Changes to a minibinder for a PITH domain-containing protein

Our target is a PITH domain-containing protein from Euplotes crassus.

Target sequence: MFGTEMLQGMGGGMPQMPAAPAEESKDIVNINELIDTTKSECQNLDSETPLANAFTDTETSVLKSDCDEQLLFNLYFQSAVKIHHLVIRAPELAAAPLNLKTYINKCPMSFDDVEAIDPVEALEIQEGELQGDIILNFVKYQNVSNLTIFIEDNRDGGDVTQLCKLEIHGSPLLQSDMKNLKKVGCS

Starting binder sequence: SQQEREEMLKEIYKALYPIYKEKYEAEYARRAEGLGGKLALRVHLAYNAQVRKDVRRDMRKIRAALAQQ

The predicted pose of the binder on its target:
């Protein structure tokens, strides 16, 4: 018998044992607007392709890696979020990301840090996922204040990796933050 | 200035990268010879990884030296 934690309609176990209800899918939205663009960065990014290019509504603006094929995104959220999946697009398949690692609540990370710290997940992005969604293990992303995305290489093995879209899909951790997303248009 | 220092470090990185690529090129080309697509790609990725490790190791030393003036 579980006390107050059980009262959220979950049957037993530790808090936030999500059942299988579709409520999580109904609450999953693009949360890029929750990214703090003043704190967030991408290391090894070509200076002519700023980070903001990844967050436009179009896929015509590109990000390119600069000195080698790797890109390291340190994304800070304005408030804690849950993360369900990523959307990554590239202008051409050959230069598209291949191996990707995620880290949570470790920003700011350097390229040395990604070498020393075990990722939350290490994924090989399939071709179909560049046209769809990169599904993460949702259980591991329940309280994320910042997200590091490390793109290790690309599908061509070349020296320049390219993206034209990076979206984080999930939900605010608190319901009041969801209301703030929907009323964005002012302070 | 700090901005000039970071620009110099980037230029050094760009100069070192092809040197280390050349250092390992023959070895990794030999390893990839005769391999099919995915295996050849994995060898090429390992080559890139080795080059990056070497360049970044040197860049850490150079950055540390510049920070001391």
């Amino acid at each position: 018998m579980f006390g107050t934690e059980m009262l959220q309609g979950m049957g037993g176990g530790m808090p936030q044992m999500p059942a299988a209800p579709a409520e999580e899918s109904k609450d999953i939205v693009n949360i890029n607007e929750l990214i703090d663009t003043t704190k967030s960065e991408c290391q090894n990014l070509d200076s002519e392709t700023p980070l903001a290019n990844a967050f436009t509504d179009t896929e015509t603006s590109v990000l390119k890696s600069d000195c080698d094929e790797q890109l390291l995104f340190n994304l800070y959220f304005q408030s804690a979020v849950k993360i369900h999946h990523l959307v990554i697009r590239a202008p051409e398949l050959a230069a598209a990301p291949l191996n990707l690692k995620t880290y949570i609540n470790k920003c700011p990370m350097s390229f040395d840090d990604v070498e020393a710290i075990d990722p939350v997940e290490a994924l090989e992005i399939q071709e179909g996922e560049l046209q769809g969604d990169i599904i993460l293990n949702f259980v591991k992303y329940q309280n994320v204040s910042n997200l590091t995305i490390f793109i290790e290489d690309n599908r061509d093995g070349g020296d320049v990796t390219q993206l034209c879209k990076l979206e984080i899909h999930g939900s605010p951790l608190l319901q009041s933050d969801m209301k703030n997303l929907k009323k964005v248009g002012c302070s | 200035s700090q901005q000039e220092r970071e620009e110099m470090l980037k230029e050094i990185y760009k100069a070192l990268y092809p040197i280390y690529k050349e250092k390992y090129e023959a070895e990794y080309a030999r390893r990839a010879e005769g391999l099919g697509g995915k295996l050849a790609l994995r060898v090429h990725l390992a080559y890139n990884a080795q080059v990056r490790k070497d360049v970044r190791r040197d860049m850490r030393k150079i950055r540390a030296a510049l920070a001391q003036q």

All structures here are predictions, and every effect on binding is judged from them by computation, not measurement.

1. We begin with K21Y/R52W, which is predicted to bind more weakly than its parent, the starting design. In the parent, binder Lys21 forms a salt bridge with target Asp159, and binder Arg52 forms one with Glu69 while resting against Asp68 and Gln70. The mutant cannot be placed reliably. Losing positive charge beside these acids probably hurts, though we cannot separate the two changes.

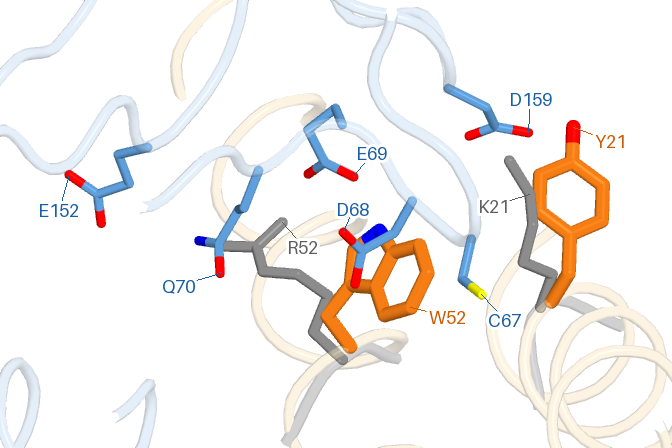
R52W and K21Y overlaid on the parent's pose near target Asp68, Glu69 and Asp159, with old side chains gray, new ones orange and target residues blue. Throughout, dashed lines are the polar contacts of just the one model drawn; the discussion ignores those that don't recur across predictions.

2. Y13N is disfavored by the calculation. Tyr13, on the binder's first helix, lies against target Cys67 and Asp68 and hydrogen-bonds to the latter. The mutant's position is uncertain, but asparagine may be too short to do either job.

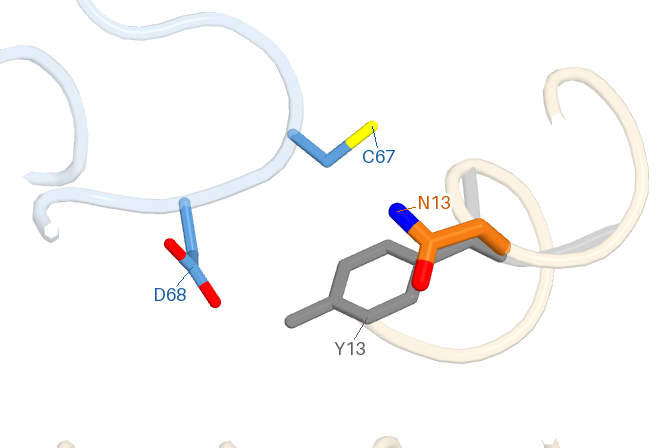
Y13N overlaid on the parent's pose, with target Cys67 and Asp68.

3. Y13H is expected to reduce affinity. Histidine offers a ring and a hydrogen-bond donor, yet no dependable arrangement emerges. Perhaps it lacks tyrosine's reach toward target Asp68.

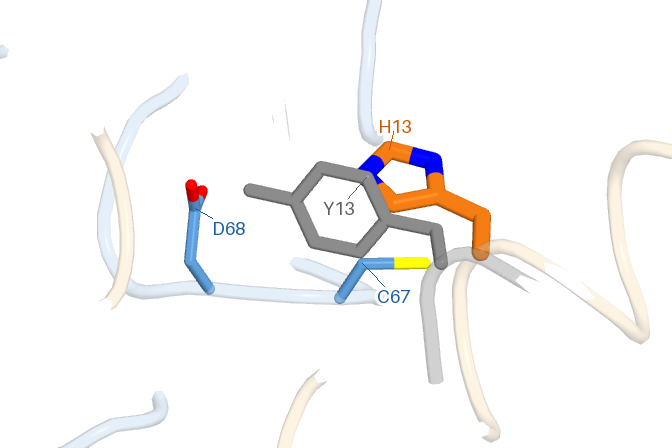
Y13H beside target Cys67 and Asp68.

4. Y17I/R56Y is computed to be unfavorable. The parent's Tyr17 leans on target Asp68 and hydrogen-bonds to Glu69. Its Arg56, on the second helix, pairs with Asp68, hydrogen-bonds to Gln70 and touches Phe111. The mutant has no trustworthy placement, and either change could be responsible.

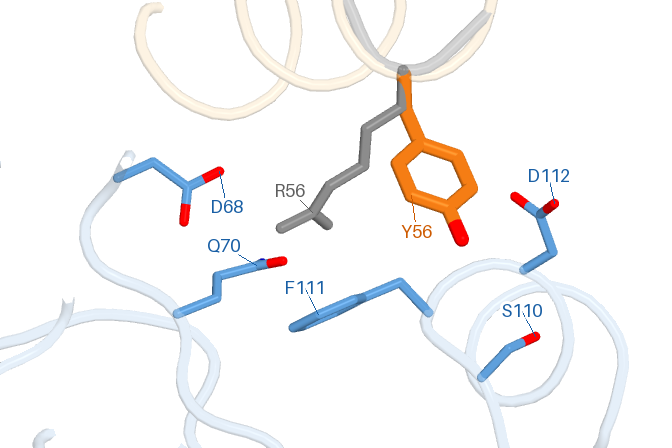
R56Y overlaid on the parent's pose, with target Asp68, Gln70, Phe111 and Asp112.

5. Y13F is predicted to destabilize the complex. Phenylalanine keeps the ring and drops only the hydroxyl, and still the binding geometry becomes uncertain. Together with the asparagine and histidine results, this suggests that a well-positioned hydrogen bond to target Asp68 matters.

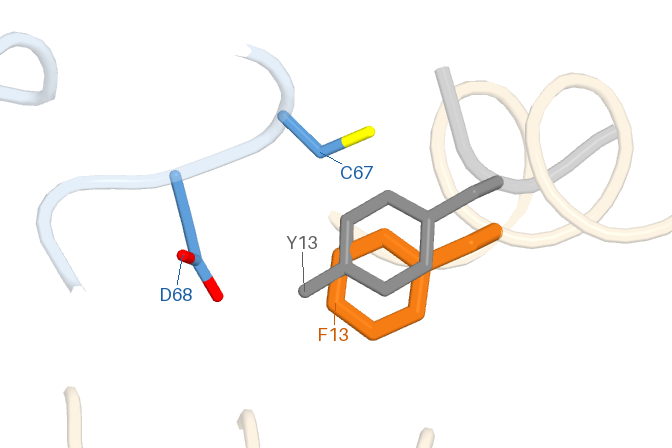
Y13F beside target Cys67 and Asp68.

6. With L41D/N48Y, we expect reduced affinity. Binder Leu41 only grazes target Leu98 and the loop from Arg155 to Gly157, while binder Asn48 hydrogen-bonds to the Gly157 backbone. The mutant's placement is unresolved. Aspartate might be repelled by target Asp156, or tyrosine might crowd the loop.

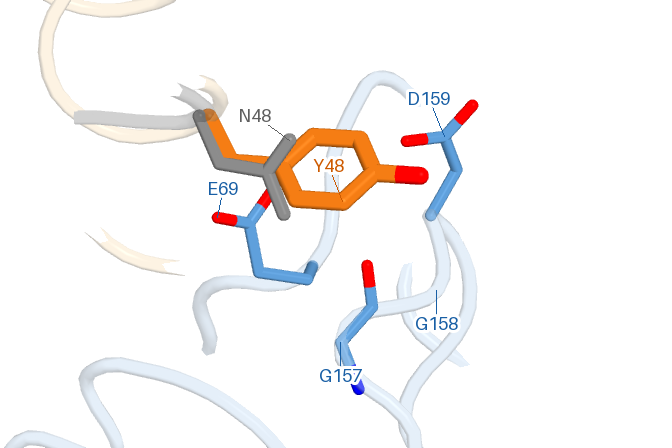
N48Y overlaid on the parent's pose, with target Glu69, Gly157, Gly158 and Asp159.

7. The calculation disfavors K14M. Binder Lys14 makes a salt bridge with target Asp66 and lies along Cys67. Methionine is similarly long but neutral, and gives no reliable model of the complex, so the charge is probably what counts.

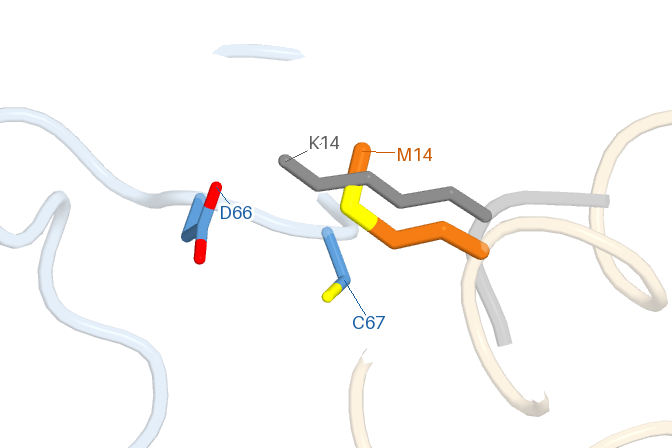
K14M beside target Asp66 and Cys67.

8. K10A/Y17Q is predicted to bind more weakly. Alanine cannot reproduce the salt bridge from binder Lys10 to target Asp66, and glutamine removes the ring that rested on Asp68. With the mutant's position in doubt, we cannot say which loss matters more.

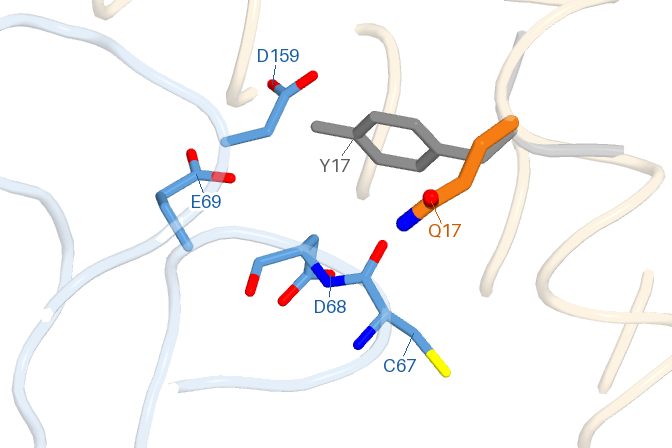
Y17Q overlaid on the parent's pose, with target Cys67, Asp68, Glu69 and Asp159.

9. Y17K/H44N is expected to enhance affinity greatly. Binder Lys17 trades tyrosine's contacts with target Asp68 and Glu69 for a hydrogen bond to the Cys67 backbone. Binder His44 had hydrogen-bonded to the Gly157 backbone, whereas Asn44 merely brushes Asp156 and Gly157. These contacts hardly explain so large a gain. Added positive charge near an acidic loop may help, but neither change is tested alone. This mutant becomes the parent.

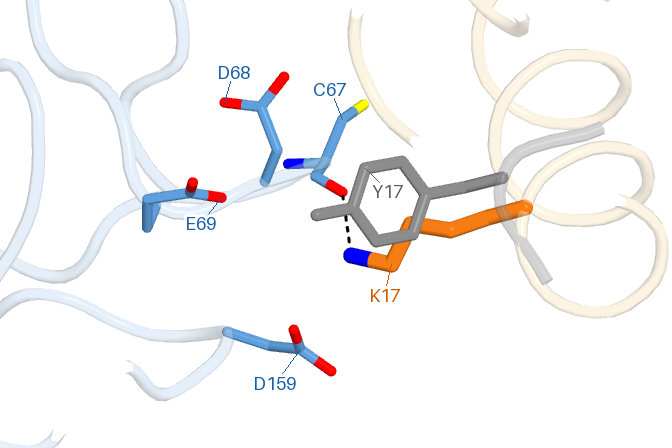
Y17K among target Cys67, Asp68, Glu69 and Asp159.

10. R52H is strongly disfavored by the calculation. The binder shifts to another pose, where His52 hydrogen-bonds to target Gln70 and touches Phe111. Arginine's salt bridge with Glu69 is gone, suggesting that a long, charged side chain helps hold the second helix in place.

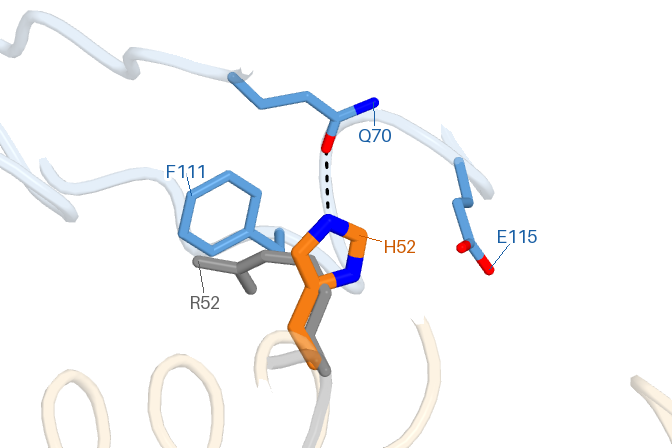
R52H with the parent laid onto the mutant's pose, near target Gln70, Phe111 and Glu115.

11. R56L is predicted to destabilize the complex substantially. Binder Arg56 engaged target Asp68, Gln70 and Phe111, while leucine makes no lasting contact. Binder Arg52 picks up a salt bridge with Asp68, but that apparently cannot replace what Arg56 supplied.

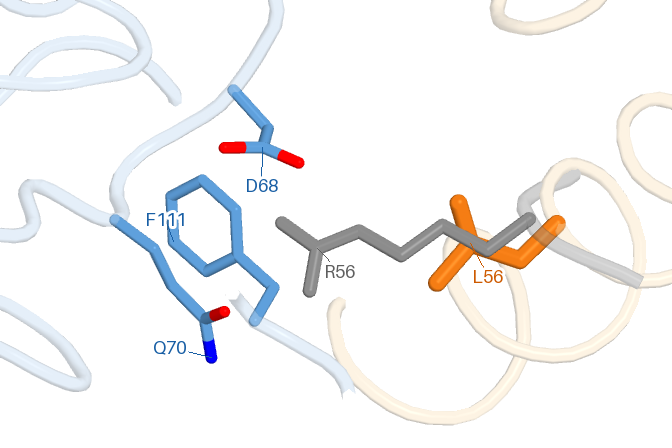
R56L near target Asp68, Gln70 and Phe111.

12. K21S/L41N is computed to be unfavorable. Binder Asn41 keeps leucine's contact with target Asp156 and adds a hydrogen bond to the Arg155 backbone. Binder Ser21, however, loses lysine's salt bridge with Asp159. That loss plausibly outweighs the new bond, although the asparagine may carry its own cost.

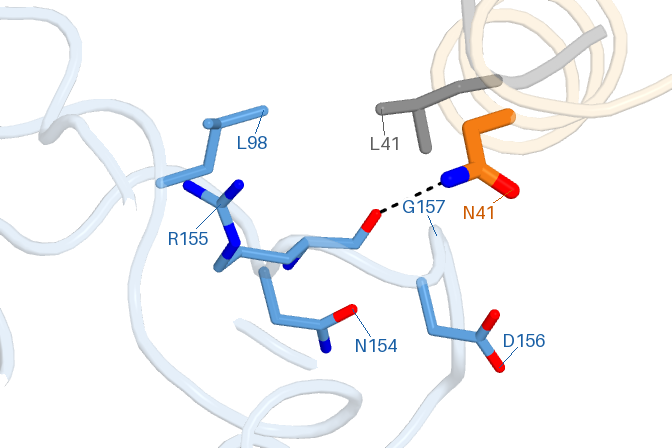
L41N beside target Leu98 and the loop from Asn154 to Gly157.

13. For R52H/R56S, the prediction is weaker binding. The binder adopts a different pose, with His52 and Ser56 both touching and hydrogen-bonding to target Asp68, and His52 also meeting Phe111. These bonds seem a poor exchange for the arginines' salt bridges. The penalty is smaller than for R52H alone, so effects need not add up when the pose moves.

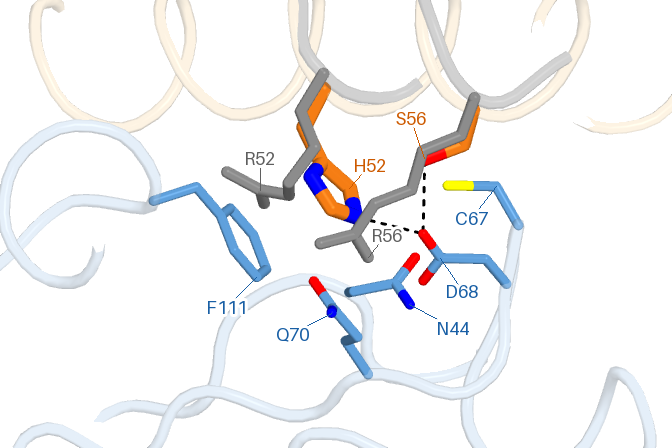
R52H and R56S with the parent laid onto the mutant's pose, near target Cys67, Asp68, Gln70 and Phe111.

14. N48R is predicted to bind more tightly. Binder Asn48 offered a hydrogen bond to the backbone of target Gly157. Arg48 instead forms salt bridges with Glu69 and Asp159, and lies against the latter. Its length and charge appear well suited to linking these two acidic loops. We carry it forward in the new parent.

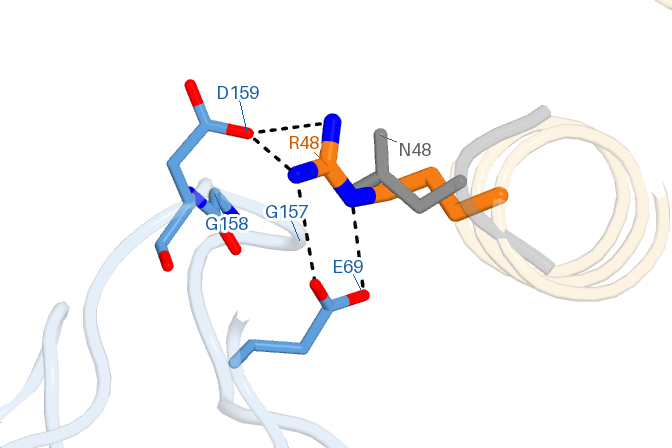
N48R among target Glu69, Gly157, Gly158 and Asp159.

15. Y13F/N44G is expected to reduce affinity sharply. Binder Phe13 still touches target Cys67 but loses tyrosine's contact and hydrogen bond with Asp68. Binder Asn44, which in this parent hydrogen-bonds to the Gly157 backbone, gives way to a glycine that makes no steady contact and may loosen the helix. A new salt bridge from binder Arg52 to Asp68 does not compensate. Y13F was already disfavored alone, so glycine's share is unclear.

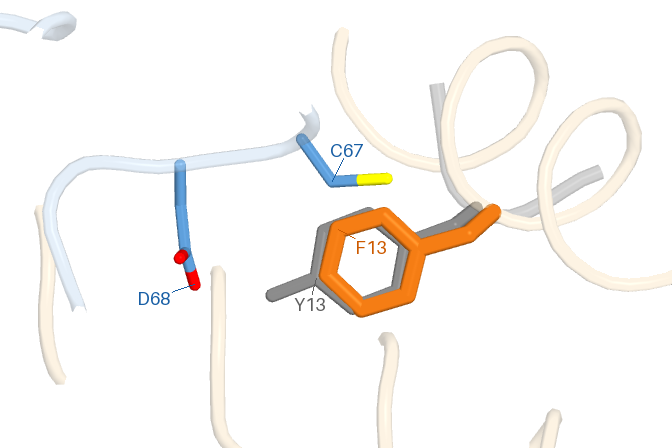
Y13F beside target Cys67 and Asp68.

16. K14Y/R52Y is computed to be highly unfavorable. Tyrosines replace the binder charges that paired with target Asp66 and Glu69, and no credible placement is found. Both positions have also fared poorly when changed singly, so both may contribute.

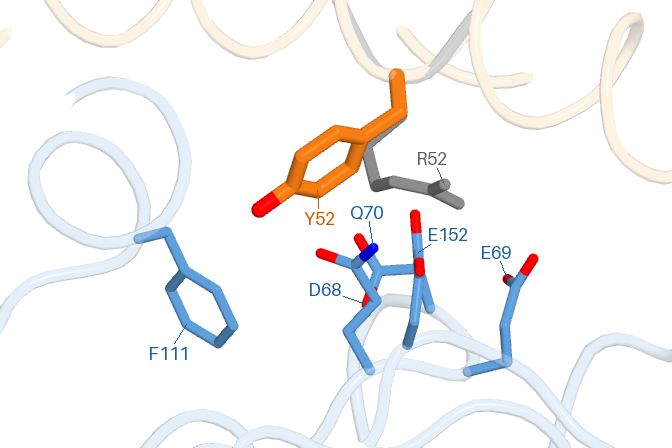
R52Y overlaid on the parent's pose, with target Asp68, Glu69, Gln70, Phe111 and Glu152.

17. K14H is predicted to bind far more weakly. The binder moves, and His14 keeps no stable contact where lysine engaged target Asp66 and Cys67. Histidine is shorter and mostly neutral, so, like methionine and tyrosine, it probably cannot supply the charge needed here.

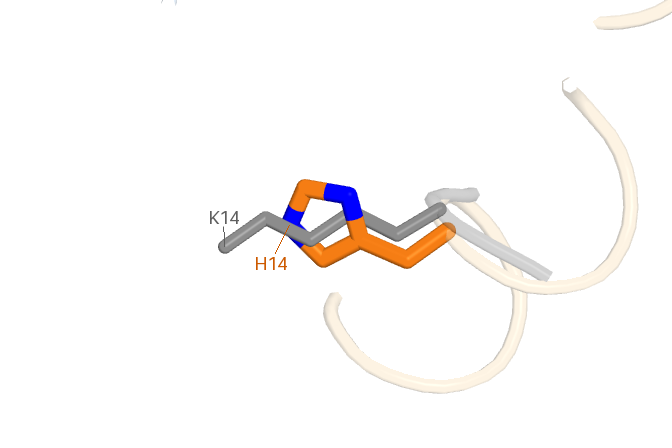
K14H with the parent laid onto the mutant's pose, where no target residue is close enough to be drawn.

18. R5Q/L41F is favored by the calculation. Binder position 5 makes no steady target contact before or after. Where binder Leu41 only skimmed the surface, Phe41 settles against target Leu98, Arg155, Asp156 and Gly157. Elsewhere, binder Lys17 gains a salt bridge with Asp159, and binder Lys38 loses one with Glu124. Fuller packing by the ring is a plausible explanation, though the changes are not tested separately. Both are kept.

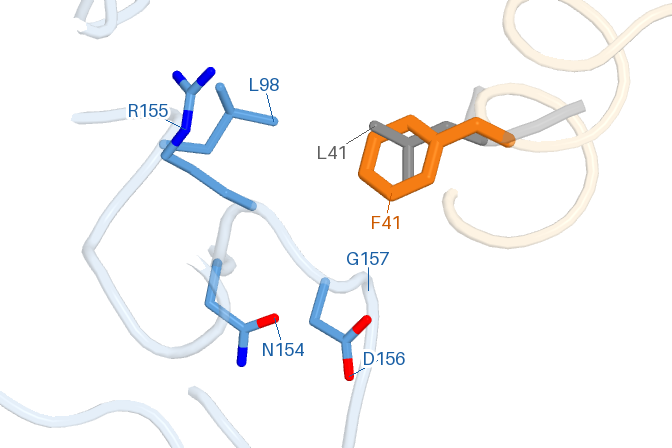
L41F beside target Leu98 and the loop from Asn154 to Gly157.

This last mutant is the best design overall. It carries R5Q/Y17K/L41F/H44N/N48R, has a confidently modelled interface, and is predicted to bind far more tightly than the starting design.

Final binder sequence: SQQEQEEMLKEIYKALKPIYKEKYEAEYARRAEGLGGKLAFRVNLAYRAQVRKDVRRDMRKIRAALAQQ

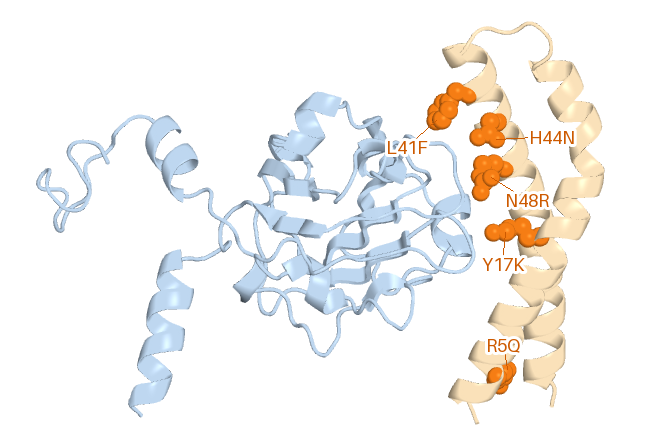
The whole final complex, with the target pale blue, the binder pale orange and side chains that differ from the start as orange spheres.

So what does this target want? The predictions favor long, positively charged side chains facing its acidic loops. On the binder's first helix, Lys10 and Lys14 pair with target Asp66, while Lys17 and Lys21 pair with Asp159. On the second, Arg48 links Glu69 and Asp159, Arg52 engages Glu69 and Gln70, and Arg56 meets Asp68, Gln70 and Phe111. Binder Arg60 pairs with Asp112, though it is never varied. Single changes give the clearest support at positions 14, 48, 52 and 56.

Alongside these charges, the predictions favor tyrosine at binder position 13, with its ring on target Cys67 and its hydroxyl bonded to Asp68. Less directly, they support an aromatic ring at 41 against Leu98 and the neighboring loop, and a small polar side chain at 44 for the Gly157 backbone. Binder Leu45, also unvaried, rests on Asp153.

The calculations argue against shortening Tyr13 or removing its hydroxyl, and against trading the interface lysines and arginines for neutral residues, whether small, aliphatic or aromatic. Even where such replacements find new hydrogen bonds, the predicted binding is weaker than with the salt bridges they displace.